# How side chains shape a nanobody's fit to a DUF7079 protein

The starting design is a 115-residue nanobody that meets its target, a DUF7079 domain-containing protein from Pseudomonadota, mainly through its CDR3 loop.

Target sequence: MGGQLDQRELWLALSYLFVDNEVDYVQIAAVAKSYSMVDVEDALFKMVAPVCIFNFFVSVPPIWFCFDREQLFSDIDSLIEKRAKQGPLGKCFTAVGERVLRFLGSDDWAELKAEIERANQKWG

Starting nanobody: QLQLVESGGGLVQAGGSMRLSCAASRNISNSIVGWHRQAPGKQRELVAKILIFSTEYADSVKGRFTISRDNTKNTVYLQMNSLKVEDTAVYYCAASLFFSQHLYWGQGTQVTVSS

Co-folded model of the target and the binder:
């Protein structure tokens, strides 16, 4: 853990979108407001959503698992490692999967983005 | 915040048909939307659910009820055919976003099936 902005802190905050109770967008936005909107969006759709919603395709209804800090970071580390070893076909599937997640999660993202914008609206 | 408004309920004779509407305050094309019902003295139960890729129905309504979505109107419908007295209940629309499973509920609409 180092530097001014901790990427893992952003990942943890974003994982709270994947819950079966009411989402606390204010709490997530309080962390996310410190990052650029592009970085938040990319962290969500490239890192957090793929590990939190992966079980969606193996069970109906989906089961969300992203409540354990250590498991979240381990899963993201494994994802990064797997992607580093991908050939052209694997990279294509990764790109398609990201586009699918961006489409399916577009309303979830819109809710969070609005709250981040609201959190950044300070004048005093 | 997502708001849902049901309409179309009322009194109908057994064997009749009725269509319920659930109007959403914003785009729900990627949402999971369901119809639930609660009969007097019973627990609320899922009746039908529509996802982007599929629909699901309770066994008690299969073949009689059809859930559908009109994304241009942000509206989900429940077409109820061959209605039975046992279908009498308050019908609620519920929706969740895709990542979050938290349900937003409408106020409900009464359906009464008389013999």

Numbering runs sequentially along each chain, without an antibody scheme. In CDR3, Phe98 and Phe99 lie against largely hydrophobic target surface, while the backbone of residues 98 to 100 hydrogen-bonds to target Asp108. Binder Gln101 and His102 follow the target loop from Val19 to Glu22. Asn30 in CDR1 and Ile52 in CDR2 both touch target Leu104, on a helix.

All structures and binding effects here, however plausible, are computed rather than measured. Each variant is compared with the reference, the best design so far.

## L97I/F98L/F99M

Does L97I/F98L/F99M improve or worsen binding? It greatly worsens predicted binding. No reliable pose emerges, but losing both aromatic rings may leave the target surface around Ile53 poorly filled. The effect of changing binder Leu97 cannot be separated out.

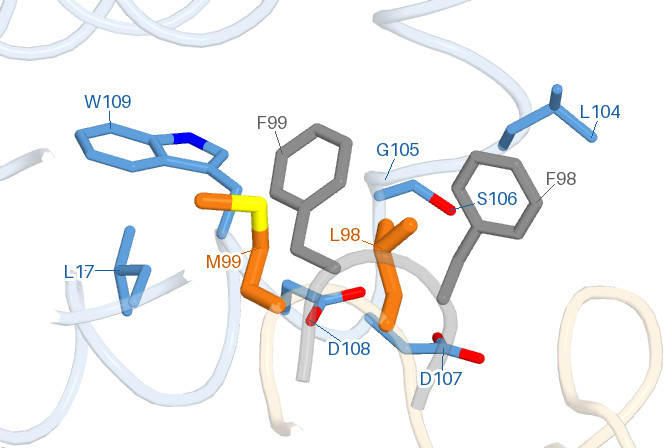
F99M and F98L overlaid on the reference pose near target Leu104 and Asp108, with old side chains gray, new ones orange and target residues blue. Each close-up shows one of several predicted models, with close polar atoms joined by dashes; a bond that most other predictions lack is treated as absent in the text.

## R26H/F98R/H102K

Is R26H/F98R/H102K likely to improve, impair or maintain binding? It is predicted to impair it. Binder Arg26 originally forms a salt bridge with target Glu111, and His102 rests on target Asn21 and Glu22. The new contacts are uncertain, though a charge at position 98 probably suits its nonpolar surroundings poorly.

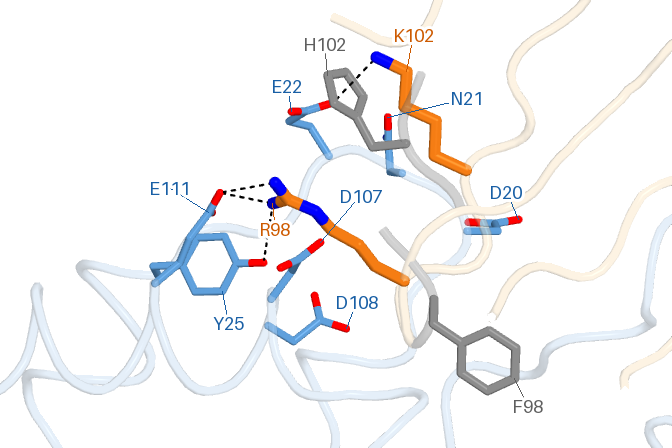
F98R and H102K with target Asn21, Glu22 and Asp108.

## N30L/F53D/L97V

What does N30L/F53D/L97V do to affinity? It sharply lowers predicted affinity, leaving no dependable pose. Leucine's side chain cannot reproduce Asn30's hydrogen bonds to target Phe103 and Ser106, which may contribute. Valine also shortens position 97, while binder Phe53 has no steady contact to lose.

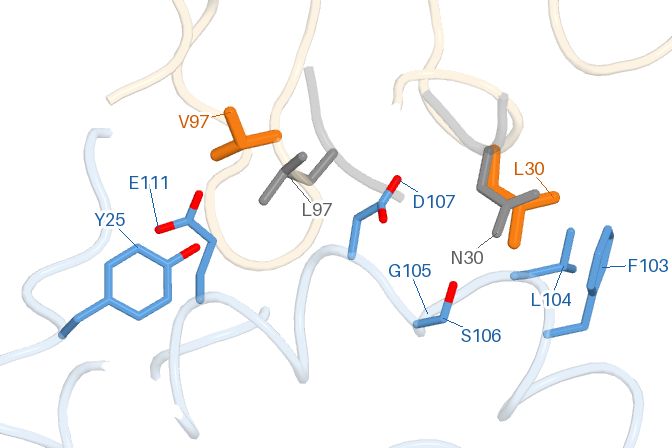
N30L and L97V overlaid on the reference pose near target Phe103, Ser106 and Asp107.

## N30H/K49L

Would N30H/K49L be preferred over the reference? No, the reference is expected to bind better. The variant's placement is unresolved. Histidine may fit Asn30's hydrogen-bonding site poorly, but an effect from binder Lys49, which has no consistent target contact here, remains possible.

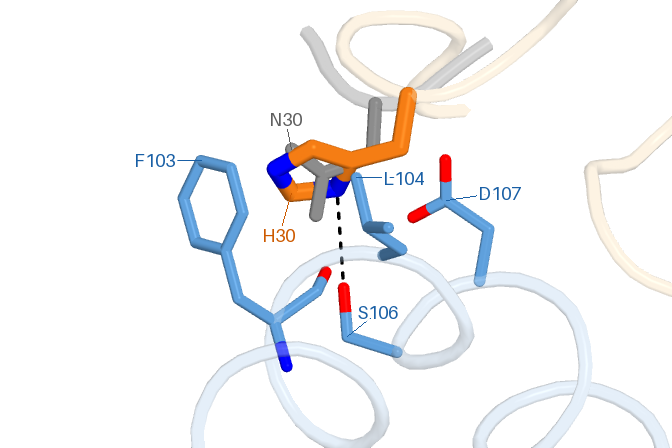
N30H with target Phe103, Leu104 and Ser106.

## N30S/S31D/Q101N

What happens if N30S/S31D/Q101N is introduced? Predicted binding decreases. Two contacting side chains get shorter, and Asp31 adds negative charge to a binder facing an acidic patch. Without a trustworthy pose, neither explanation can be singled out.

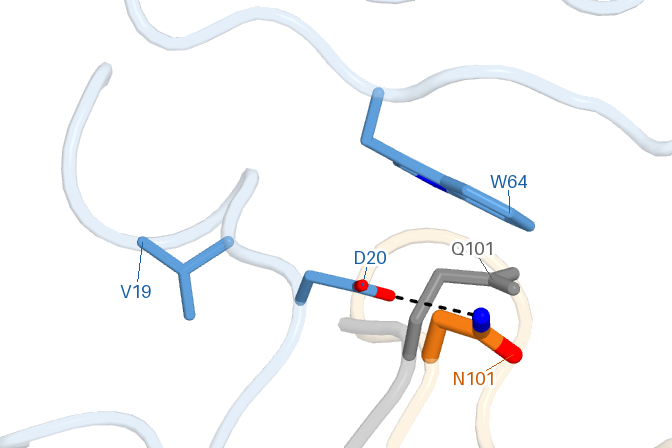
Q101N with target Val19, Asp20 and Trp64.

## F98Y

Does F98Y make the nanobody stickier? No, it is modelled as less sticky. Phe98 lies against target Ile53, Phe56 and Leu104, where an added hydroxyl may be costly unless it finds a partner. The tyrosine's own contacts are uncertain.

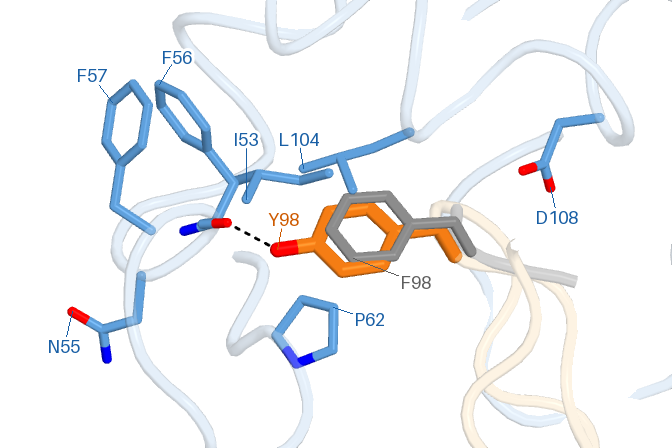
F98Y with target Ile53, Phe56 and Leu104.

## Q101N

Is binding better or worse with Q101N alone? It is predicted to be worse. Gln101 touches target Asp20 and Trp64 and pairs its backbone with target Val19. Asparagine is one carbon shorter, but no clear pose shows why that matters.

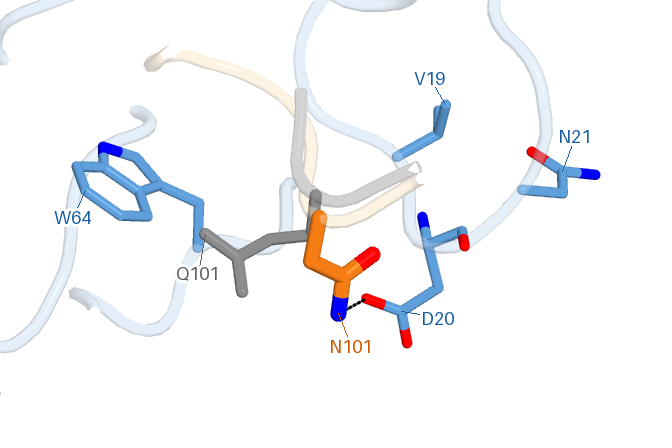
Q101N with target Val19, Asp20, Asn21 and Trp64.

## I52L

Should I52L improve, impair or maintain binding? It is expected to improve it, and becomes the reference. Both side chains touch target Leu104, but moving the branch point outward may let the binder settle differently. Binder Ile32, Leu51 and Phe98 gain contacts with target Pro61, Val60 and Pro62, respectively. Some contacts go, including Gln101's with target Asp20 and His102's hydrogen bond to target Glu22.

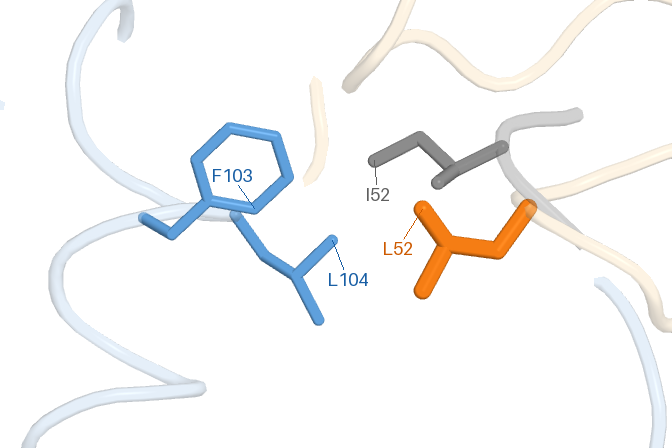
I52L with target Phe103 and Leu104.

## Q101N alongside Leu52

What does Q101N do to affinity with Leu52 in place? It lowers computed affinity. Asn101 keeps the backbone bond to target Val19 and adds contact with Asp20 and Trp64. The cost may lie elsewhere: binder Ser100 loses a backbone bond to target Leu17, and binder Glu56 leaves target Val60.

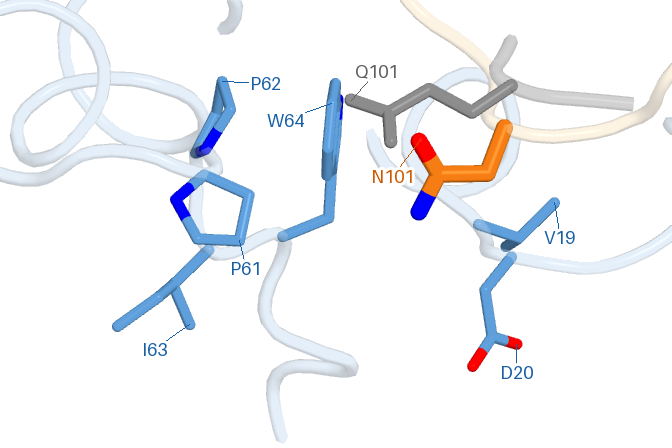
Q101N with target Val19, Asp20, Pro61 and Trp64.

## I32L/K49Y

Would I32L/K49Y engage the target better than the reference? No, the prediction favors the reference. Leu32 loses isoleucine's contact with target Pro61. Lys49 lies along target Val60 and Pro61 and hydrogen-bonds to the Val60 backbone, whereas Tyr49 only grazes Val60. Together the replacements appear to loosen the hold on this loop, which binder Leu51 and Glu56 also leave.

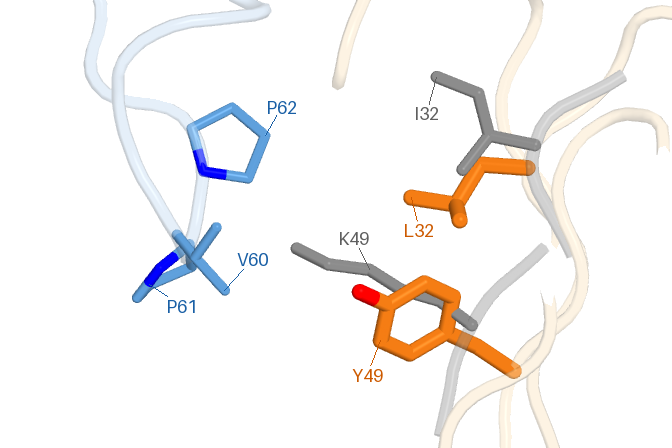
K49Y and I32L with target Val60, Pro61 and Pro62.

## F99R

What happens to binding with F99R? It drops steeply in the prediction. Phe99 nestles among target Phe18, Leu44, Phe45, Ala49 and Ile53. Arginine yields no credible pose, plausibly because burying a charge in this hydrophobic pocket is expensive.

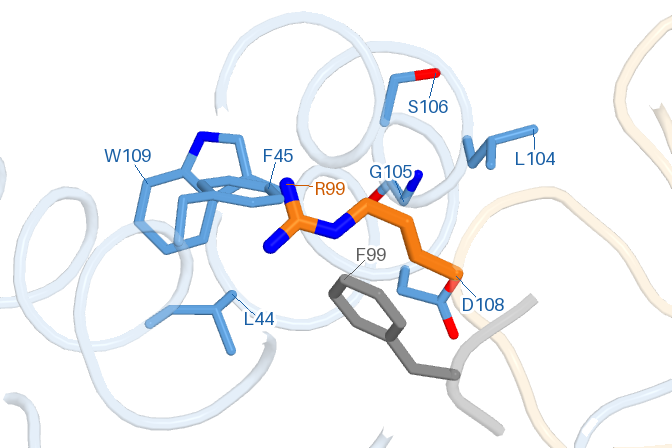
F99R overlaid on the reference pose near target Leu44, Phe45 and Asp108.

## F98Y alongside Leu52

Does F98Y make the Leu52 design stickier? No, it is predicted to be far less sticky. Phe98 now touches target Ile53, Pro62 and Leu104. An unsatisfied hydroxyl could again be responsible, although the variant cannot be placed reliably.

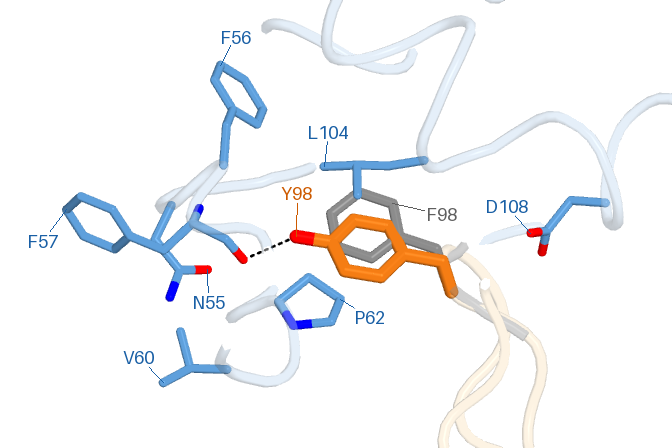
F98Y with target Phe56, Pro62 and Leu104.

## E56D/L97K/F98Y

Does E56D/L97K/F98Y improve or worsen binding? It improves predicted binding, and all three replacements enter the reference. Lys97 keeps leucine's contacts with target Asp107 and Asp108 and adds a salt bridge to Glu111, a sensible match for this acidic patch. Tyr98 here hydrogen-bonds to the backbone of target Phe56, perhaps offsetting the hydroxyl's cost. The shortened binder Asp56 only brushes target Val60. No single replacement can take the credit.

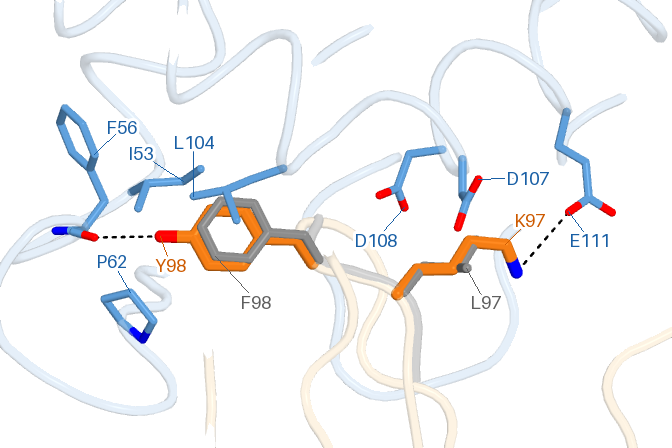
F98Y and L97K with target Phe56, Asp107, Asp108 and Glu111.

## S31F/Y98F

Is S31F/Y98F likely to help, hurt or maintain binding? It is predicted to help, and becomes the reference. Phe31 rests against target Asp107, which serine scarcely reaches. Phe98 keeps tyrosine's packing without the hydrogen bond to target Phe56, and binder Asn30 loses its bond to target Phe103. The gain could reflect broader contact at 31, removal of the hydroxyl, or both.

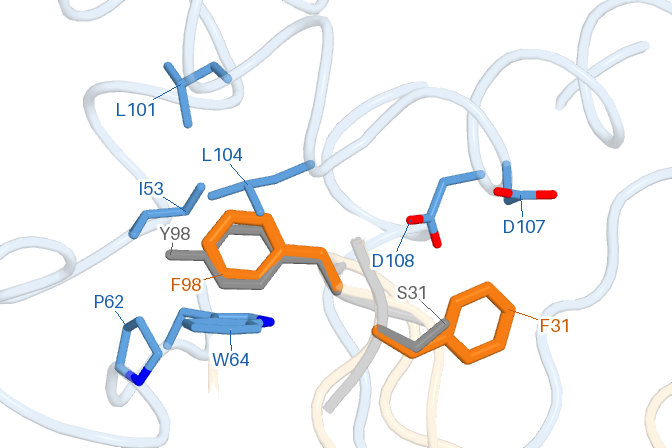
Y98F and S31F with target Ile53, Pro62, Leu104 and Asp107.

## I32L/F99L

What does I32L/F99L do to affinity? It lowers modelled affinity. Leu32 retains the contact with target Pro61. Leu99 still reaches target Phe18 and Leu44 but misses Phe45, Ala49 and Ile53. An underfilled pocket is a plausible cause, despite contacts gained elsewhere, though the two replacements are not tested separately.

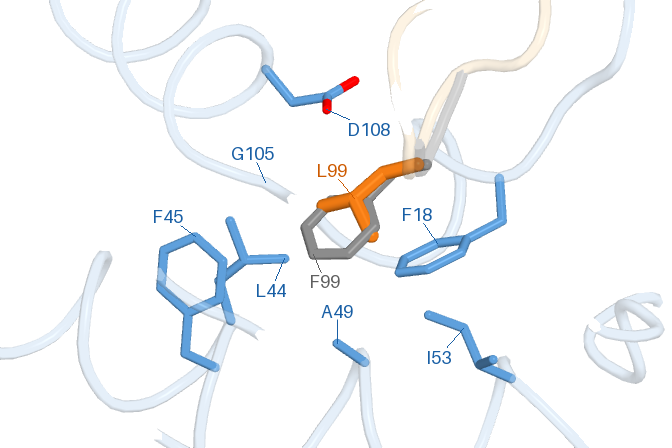
F99L with target Phe18, Leu44, Phe45, Ala49 and Ile53.

## S100M

Would S100M be preferred over the reference? No, the reference is computed to bind better. Methionine reaches target Val23 and Tyr25 but gives up serine's backbone bond to target Leu17. Neighboring Gln101 also loses its bond to target Val19, suggesting that the extra bulk displaces CDR3 from this stretch.

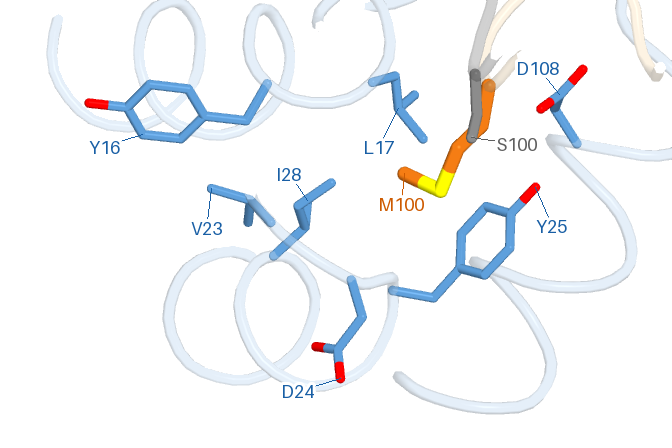
S100M with target Leu17, Val23 and Tyr25.

## The best design and what the target favors

The best design carries S31F/I52L/E56D/L97K. It is predicted to bind far better than the start, with a confidently modelled interface.

Final nanobody: QLQLVESGGGLVQAGGSMRLSCAASRNISNFIVGWHRQAPGKQRELVAKILLFSTDYADSVKGRFTISRDNTKNTVYLQMNSLKVEDTAVYYCAASKFFSQHLYWGQGTQVTVSS

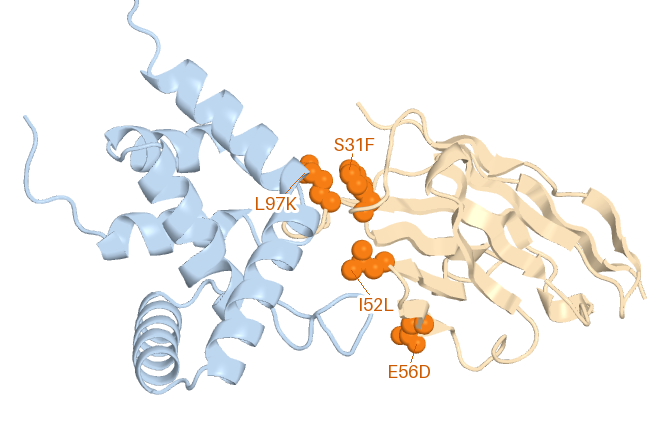
The final complex, with the target pale blue, the binder pale orange and side chains that differ from the start as orange spheres.

The predictions favor two phenylalanines at the center of the binder's interface: Phe99 in the hydrophobic pocket and Phe98 against target Ile53, Phe56, Pro62 and Leu104. Beside them, a small Ser100 and a full-length Gln101 go with backbone hydrogen bonds to target Leu17, Val19 and Asp108.

Around this core, they favor Leu52 against target Phe103 and Leu104, the only gain traced to a single replacement. Support for the other binder positions comes from combined changes: a hydrogen-bonding Asn30, Phe31 and a positive Lys97 by target Asp107, and Ile32 and Lys49 on the target's Val60 to Pro62 loop.

They disfavor charge or a smaller side chain at 99, bulk at 100 and shortening at 101. Tyrosine at 98 depends on context, lowering predicted binding alone and appearing in an improved design only alongside E56D/L97K.